The target is the bacterial site-specific recombinase XerD.

Target sequence: MVTKFQKFLEKSDLSKSTVTSYVWTINHFLTQYEKIDKENLLAYKGYLIEHFKPQTVNLRLQALNKYLEFISKERLKLKFVKVQQKTSSKMLSAMQITSS

Starting nanobody, numbered sequentially along the chain: QVQLVESGGGLVQAGGSLRLSCAASGSISGLLLQGWYRQAPGKQRELVATIDSLGITNYADSVKGRFTISRDNAKNTVYLQMNSLKPEDTAVYYCRHVYFRDHDVINYWGQGTQVTVSS

Every structure and outcome here comes from computer prediction, and none has been confirmed by experiment.

## Design 1: positions 52, 100 and 107

We begin with Asp52Ile + Phe100Tyr + Asn107Thr in the nanobody. Asp52, in CDR2, hydrogen-bonds to the target's Asn27. In CDR3, Phe100 rests against target Tyr67, Phe70 and Ile71, while Asn107 bonds to the backbone of target Glu34.

This combination is predicted to impair binding severely, so the starting sequence remains our incumbent, the best design so far. The model cannot place the variant reliably. Isoleucine cannot make the aspartate's hydrogen bond, which may matter, but we cannot separate the three effects.

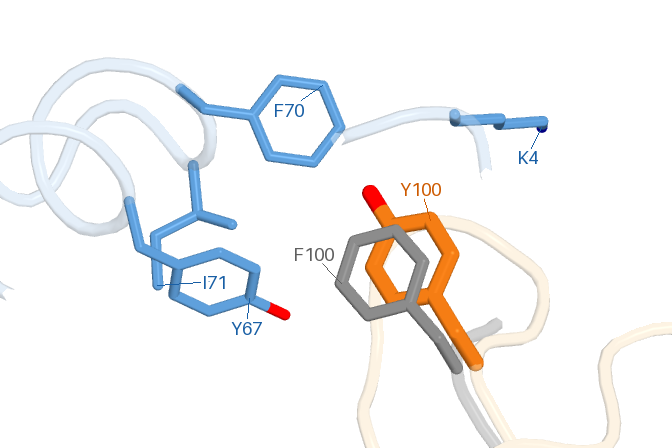
Phe100Tyr, overlaid on the earlier pose near target Lys4, Tyr67, Phe70 and Ile71, with the old side chain gray, the new one orange and target residues blue. These views use one predicted model apiece and draw its polar contacts as dashes; the discussion ignores those that don't recur across predictions.

## Design 2: positions 53, 96 and 103

Next comes Ser53Gly + Arg96Tyr + His103Val. The binder's Ser53 hydrogen-bonds to target Asn27, Arg96 bonds to the backbone of target Leu30 and Tyr33, and His103 only grazes target Ile71.

The design ranks far lower than the incumbent, and no trustworthy complex emerges. Arginine is well suited to donating hydrogen bonds to backbone carbonyls, so its loss is a plausible cause, though untested alone.

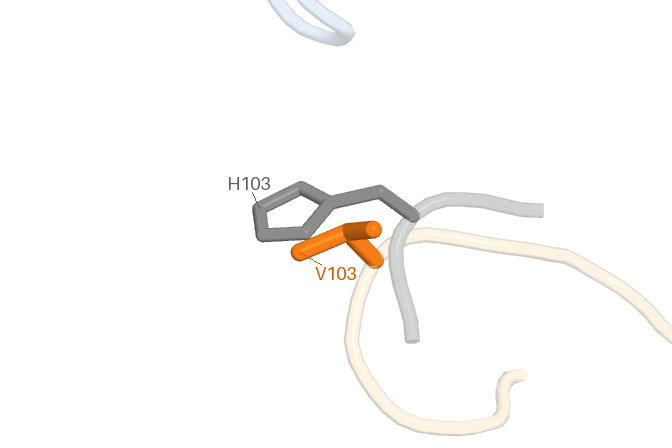
His103Val, overlaid on the earlier pose, with no target residue near enough to draw.

## Design 3: positions 53, 100 and 103

Now consider Ser53Tyr + Phe100Glu + His103Arg. These replace the serine bonded to target Asn27, the phenylalanine against target Tyr67, Phe70 and Ile71, and the histidine at the edge of target Ile71.

By the model, this design is far more likely to bind, and it becomes the incumbent. Tyr53 lies against the target's Met1, Thr3 and Val23 and hydrogen-bonds to its Gln6. Glu100 leaves the hydrophobic patch for target Thr3 and Lys4, bonding to the backbone of Lys4 and Phe5. Arg103 bonds to target Ser72. The binder thus takes a wider hold on the target's N-terminus, a likely source of the gain, although no single substitution can claim the credit.

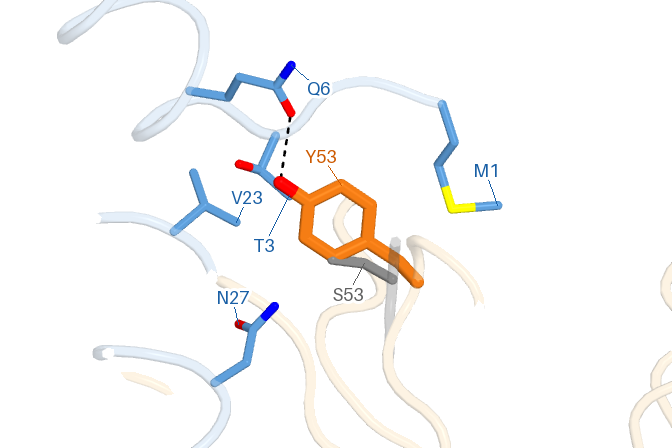
Ser53Tyr with target Met1, Thr3, Gln6, Val23 and Asn27.

## Design 4: positions 32, 103 and 107

On that new background we have Leu32Tyr + Arg103Leu + Asn107His. Leu32, in CDR1, touches the target's Thr3 and Leu30. Arg103 bonds to target Ser72, and Asn107 to the backbone of target Glu34.

The result ranks far worse, with a binding mode too uncertain to interpret. A bulky ring at 32 could crowd the interface, and leucine at 103 has no side-chain donor, but both explanations are conjecture.

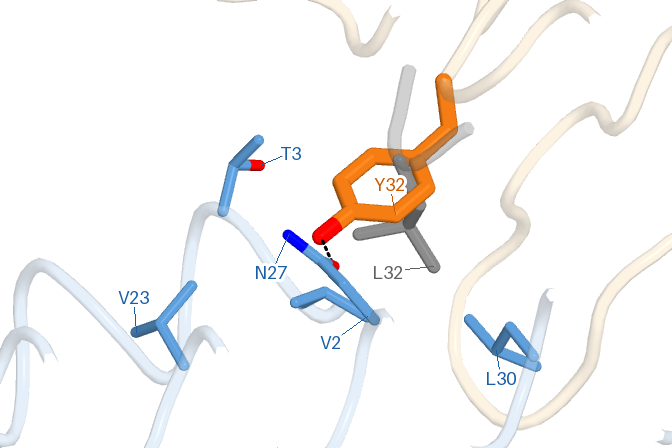
Leu32Tyr with target Val2, Thr3, Val23, Asn27 and Leu30.

## Design 5: position 53

Tyr53Lys stands alone. The tyrosine covers target Met1, Thr3 and Val23 and bonds to target Gln6.

The substitution is predicted to impair binding. Lysine merely brushes target Thr3. Elsewhere, the binder's Glu100 loses its bond to the backbone of target Phe5, though Arg103 gains one to the backbone of target Ser72. A flexible, charged chain seems a poor replacement for a broad ring with a hydrogen-bonding tip.

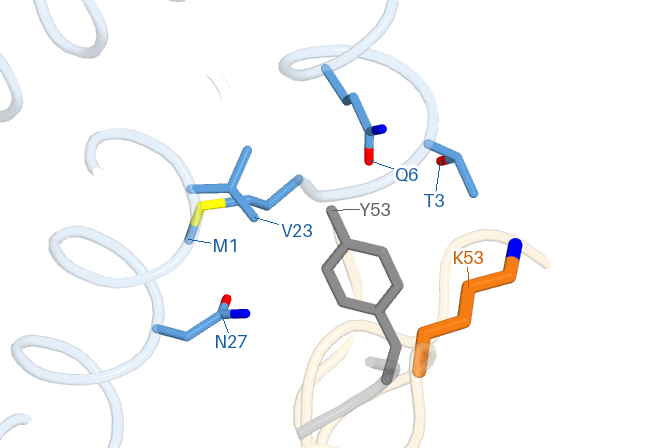
Tyr53Lys with target Met1, Thr3, Gln6, Val23 and Asn27.

## Design 6: positions 33, 53 and 58

Here the substitutions are Leu33Pro + Tyr53Arg + Asn58Leu. Leu33 sits against the target's Leu30 and Thr31, Tyr53 against its N-terminus and Val23, and Asn58 just reaches its His28 and Thr31.

This variant is much less likely to bind, by the model. Pro33 keeps target Leu30 but loses Thr31, which Leu58 now touches. Arg53 engages only target Met1, including a backbone hydrogen bond. The shrunken footprint at 53 probably contributes, and proline may also distort CDR1.

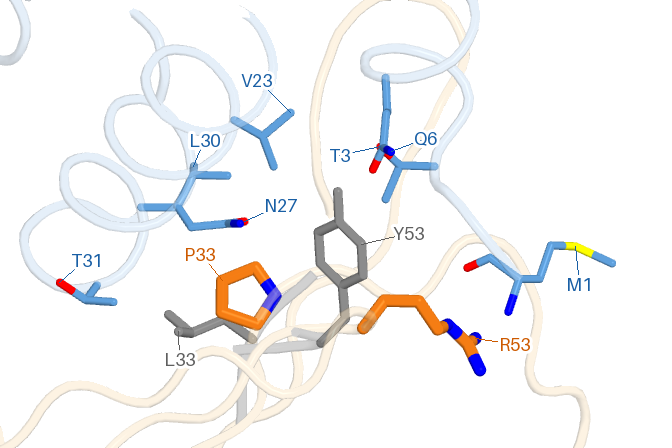
Tyr53Arg and Leu33Pro with target Met1, Thr3, Gln6, Val23, Asn27, Leu30 and Thr31.

## Design 7: position 105

Val105Ile lengthens a CDR3 side chain that nestles against the target's Leu30 and Ile36.

The ranking is essentially unchanged, and the incumbent stays. Isoleucine touches the same residues. This hydrophobic spot apparently accepts either branched side chain, without rewarding the extra carbon.

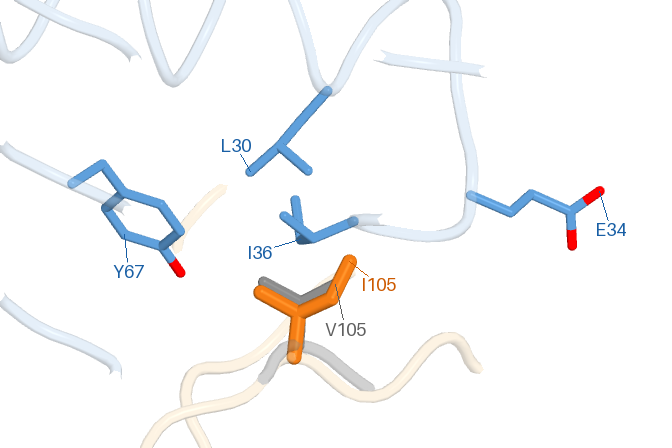
Val105Ile with target Leu30, Glu34, Ile36 and Tyr67.

## Design 8: position 52

With Asp52Tyr, we change only the aspartate that touches and hydrogen-bonds to target Asn27.

The design ranks far lower. Tyrosine contacts the target's Trp24 and Asn27, but the hydrogen bond is gone. Nearby, the binder's Leu33 loses target Thr31, while Leu47 picks it up and Tyr53 reaches target Val2. Added surface contact does not appear to compensate for a well-placed polar interaction.

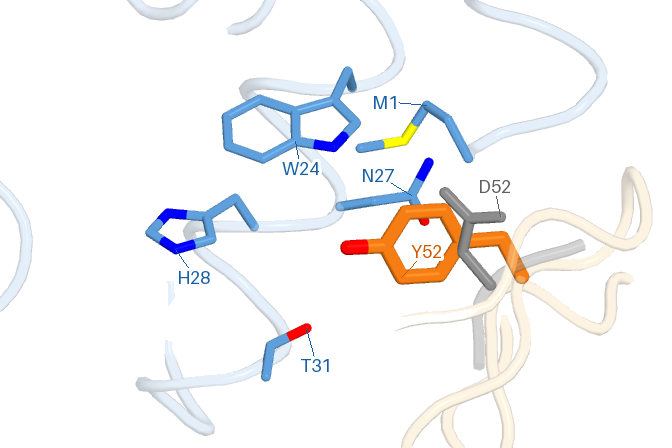
Asp52Tyr with target Met1, Trp24, Asn27, His28 and Thr31.

## Design 9: position 100

Glu100Leu replaces the glutamate that lies along target Thr3 and Lys4 and bonds to the backbone of target Lys4 and Phe5.

Binding is predicted to be strongly impaired. Leucine turns toward the target's Tyr67 and Phe70, much as the original phenylalanine did. The binder's Asp104 loses a salt bridge with target Lys73, while Arg103 gains a bond to the backbone of target Phe70. Backbone NH groups at the start of a helix lack partners within it, and a carboxylate can cap them. That may be why glutamate suits this site better than a hydrophobic residue.

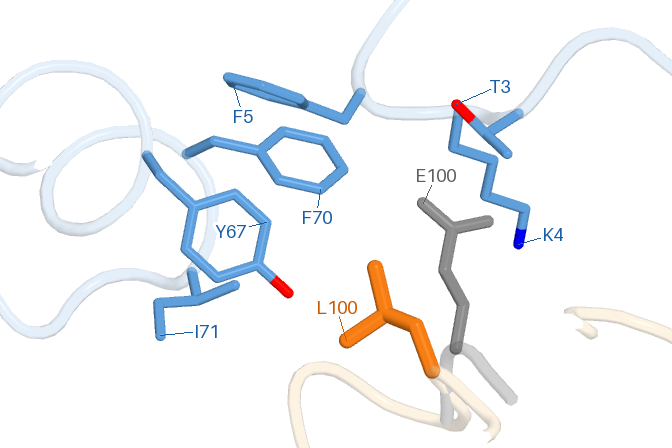
Glu100Leu with target Thr3, Lys4, Phe5, Tyr67, Phe70 and Ile71.

## Design 10: positions 53, 103 and 107

Tyr53Ile + Arg103Trp + Asn107Arg changes the binder's contacts with three target regions: the N-terminus and Val23, Ser72, and Glu34.

It ranks far worse than the incumbent, and the model finds no convincing arrangement for the pair. We might expect arginine to suit the target's Glu34, but the asparagine it replaces bonds to the backbone, where geometry may count for more than charge. The other substitutions could equally be responsible.

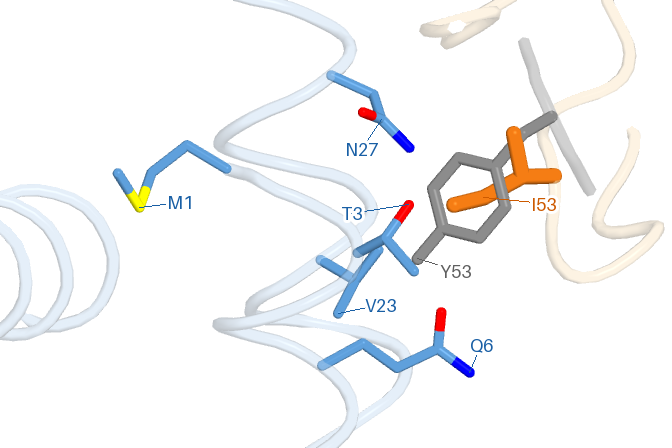
Tyr53Ile with target Met1, Thr3, Gln6, Val23 and Asn27.

## Design 11: positions 53, 100 and 103

Next is Tyr53Asn + Glu100Phe + Arg103His. Tyr53 and Glu100 hold the target's N-terminal region, and Arg103 bonds to its Ser72.

The model makes this design far less likely to bind. Asn53 only skims target Met1, Val2, Thr3 and Asn27. Phe100 returns to target Phe70 and Ile71, and His103 hardly reaches Ile71. The binder also loses Leu32's contact with target Thr3 and Asp104's salt bridge with target Lys73. This nearly reverses design 3, supporting the idea that its wider grip matters.

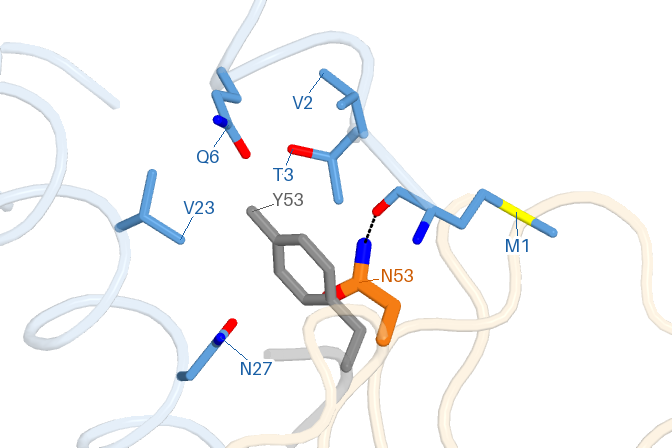
Tyr53Asn with target Met1, Val2, Thr3, Gln6, Val23 and Asn27.

## Design 12: positions 50, 53 and 105

We turn to Thr50Asn + Tyr53Ile + Val105Glu. Thr50 touches target Thr31, Tyr53 spans the target's N-terminus and Val23, and Val105 meets target Leu30 and Ile36.

Together, these are predicted to impair binding greatly, and the complex is left without a dependable placement. Putting a charge against hydrophobic side chains is usually costly, so Glu105 is a suspect, as is the loss of Tyr53.

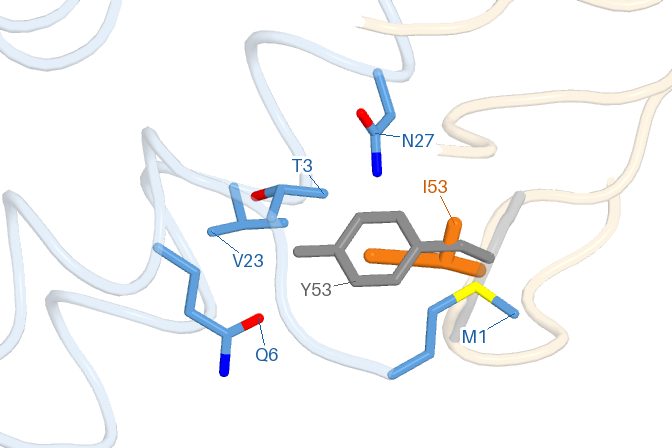
Tyr53Ile, overlaid on the earlier pose, with target Met1, Thr3, Gln6, Val23 and Asn27.

## Design 13: position 52

Asp52Val puts a small, branched side chain in place of the aspartate bonded to target Asn27.

It ranks much lower. Valine still touches that asparagine but cannot hydrogen-bond to it. The binder's Tyr53 also loses target Gln6 and Val23, and Ile56 loses target Trp24. Asp52 may therefore help position the surrounding CDR2 loop.

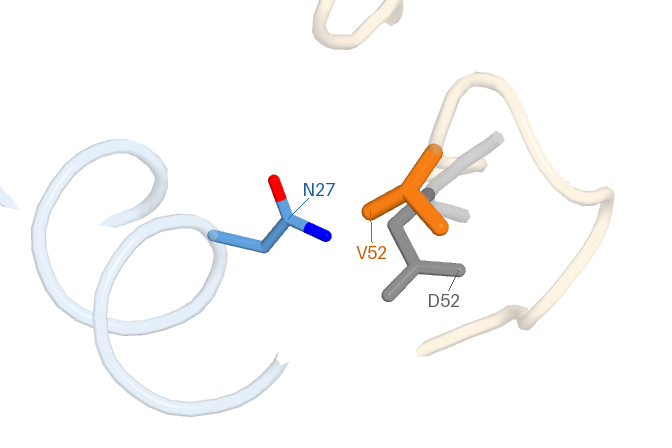
Asp52Val with target Asn27.

## Design 14: position 58

Asn58Ile alters a CDR2 residue in only marginal contact with the target's His28 and Thr31.

The design ranks about level with the incumbent and is not carried forward. Isoleucine settles against target His28, while the binder's Leu47 touches target Thr31 and Thr50 hydrogen-bonds to it. The contacts do not explain why these additions bring no gain.

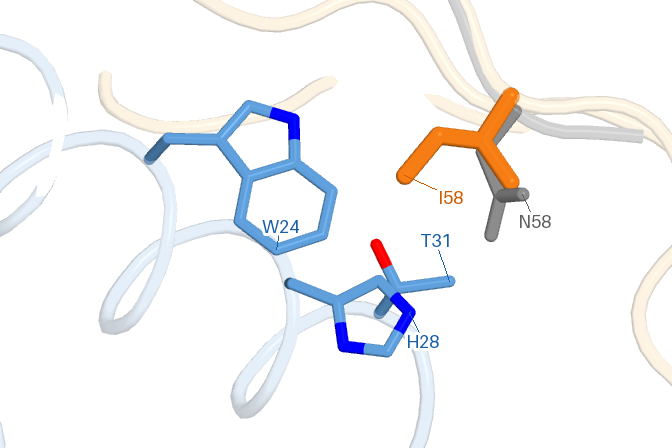
Asn58Ile with target Trp24, His28 and Thr31.

## Design 15: position 52

Asp52Leu exchanges the hydrogen-bonding partner of target Asn27 for a nonpolar residue of similar shape.

By the model, binding becomes much less likely. Leucine keeps the contact but not the bond. The binder's Tyr53 loses target Gln6 and Val23, and Leu47 replaces Leu33 against target Thr31. Tyrosine, valine and leucine differ in size, yet all lose the bond to Asn27, which points to the carboxylate as the important feature.

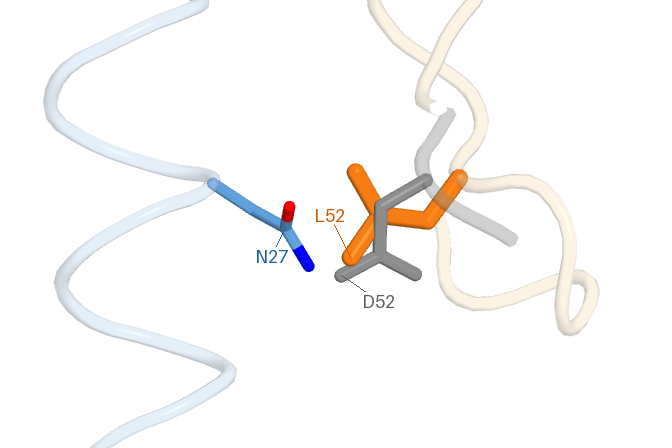
Asp52Leu with target Asn27.

## Design 16: positions 32, 96 and 100

Now we have Leu32Asn + Arg96Tyr + Glu100Tyr. Leu32 touches target Thr3 and Leu30. Arg96 bonds to the target backbone at Leu30 and Tyr33, and Glu100 does so at Lys4 and Phe5.

This set ranks far worse and yields no reliable picture of the complex. Removing both charged residues that grip the target backbone is a reasonable explanation, though making position 32 polar may contribute.

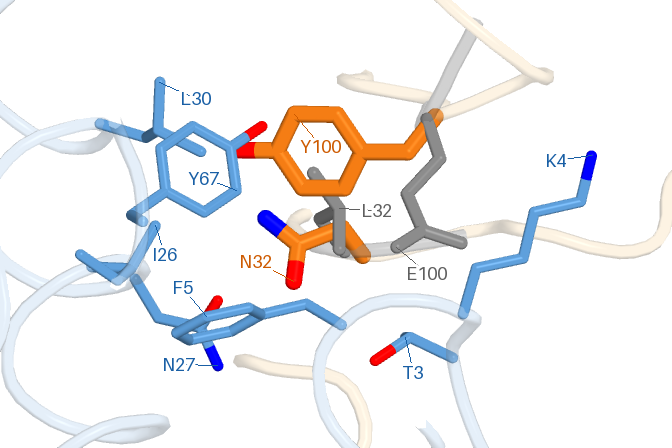
Glu100Tyr and Leu32Asn, overlaid on the earlier pose, with target Thr3, Lys4, Phe5, Ile26, Asn27, Leu30 and Tyr67.

## Design 17: position 104

Asp104Gly removes a CDR3 side chain that forms a salt bridge with the target's Lys73.

The substitution is predicted to improve binding, and this design becomes the incumbent. Glycine makes only glancing contact with target Ile36, Tyr67 and Ile71, and the binder's Leu47 now touches target Thr31. Those contacts hardly explain the gain. Perhaps glycine lets the loop turn more comfortably, or takes a charge away from a hydrophobic surface, outweighing the lost salt bridge.

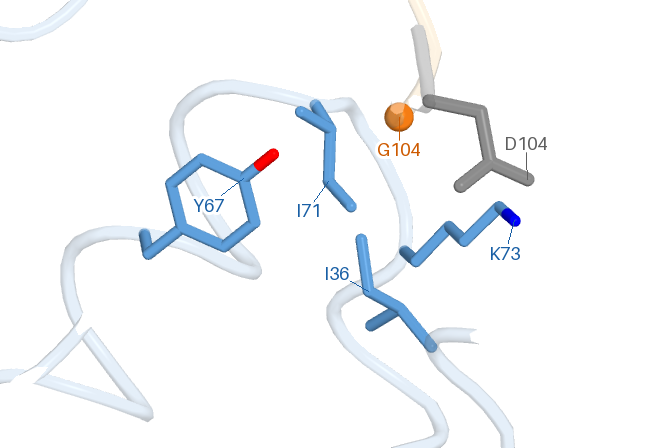
Asp104Gly with target Ile36, Tyr67, Ile71 and Lys73.

## Design 18: positions 56, 96 and 100

With Gly104 retained, consider Ile56Thr + Arg96Ser + Glu100Phe. Ile56 leans on target Trp24, Arg96 bonds to the backbone of target Leu30 and Tyr33, and Glu100 to that of target Lys4 and Phe5.

The variant ranks far lower, and its position on the target is uncertain. Serine is probably too short to replace arginine, and phenylalanine cannot cap a helix, but we cannot divide the blame among the three.

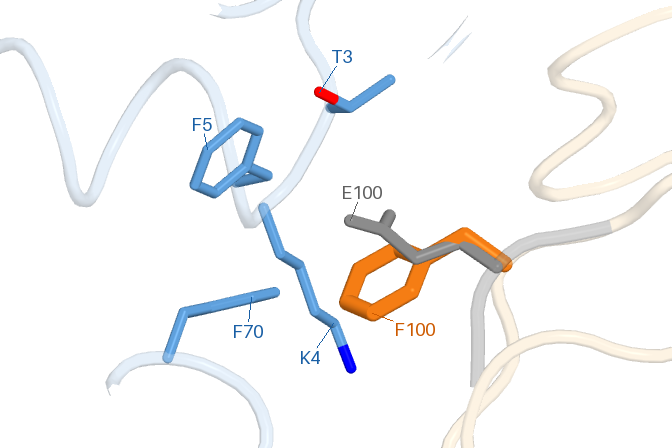
Glu100Phe, overlaid on the earlier pose, with target Thr3, Lys4, Phe5 and Phe70.

## Design 19: position 103

Arg103Ile replaces a residue that, in the incumbent, bonds to the backbone of target Ser72 and uses its own backbone to bond to target Lys73.

This design is less likely to bind, by the model. Isoleucine makes neither bond and just brushes target Lys73. The far side shifts too: the binder's Leu32 and Tyr53 gain target Val2, but Leu32 loses Thr3, and Tyr53 loses Met1 and its bond to Thr3. Glu100 gains a bond to the backbone of target Met1. A long hydrogen-bond donor seems better suited to this target loop.

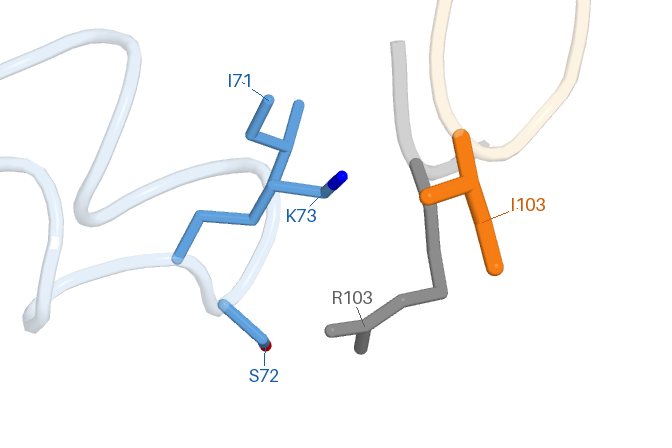
Arg103Ile with target Ile71, Ser72 and Lys73.

## The resulting nanobody

The best overall is design 17, carrying Ser53Tyr + Phe100Glu + His103Arg + Asp104Gly. It ranks far better than the starting nanobody, with a confidently predicted interface.

Final sequence: QVQLVESGGGLVQAGGSLRLSCAASGSISGLLLQGWYRQAPGKQRELVATIDYLGITNYADSVKGRFTISRDNAKNTVYLQMNSLKPEDTAVYYCRHVYERDRGVINYWGQGTQVTVSS

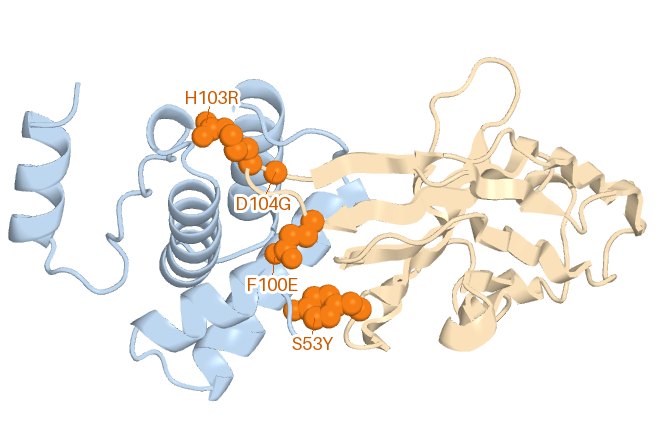
The whole final complex, with the target pale blue, the binder pale orange and side chains that differ from the start as orange spheres.

So what does XerD want from a binder? The predictions favor polar groups placed precisely around a hydrophobic center. Single substitutions support aspartate at binder position 52 for target Asn27, tyrosine at 53 for the target's N-terminus and Val23, glutamate at 100 for the backbone of target Lys4 and Phe5, and arginine at 103 for the target's Ser72 loop. At 104, they favor glycine over aspartate.

In the modelled center, the binder's Leu33 and Val105 cover target Leu30, with isoleucine equally acceptable at 105. Binder residues Tyr37, Leu47 and Thr50 gather around target Thr31, Leu32 meets target Thr3, and Ile56 meets target Trp24. The binder's Asp102 pairs with target Lys4, Arg96 holds the backbone of target Leu30 and Tyr33, and Asn107 and Trp109 hold target Glu34. Keeping Leu32, Arg96 and Asn107 looks prudent, although they are changed only in combinations. Position 58 tolerates isoleucine.

The predictions disfavor hydrophobic replacements at 52, 100 and 103, and lysine at 53. Above all, they argue against trading a hydrogen bond to this target for extra nonpolar contact.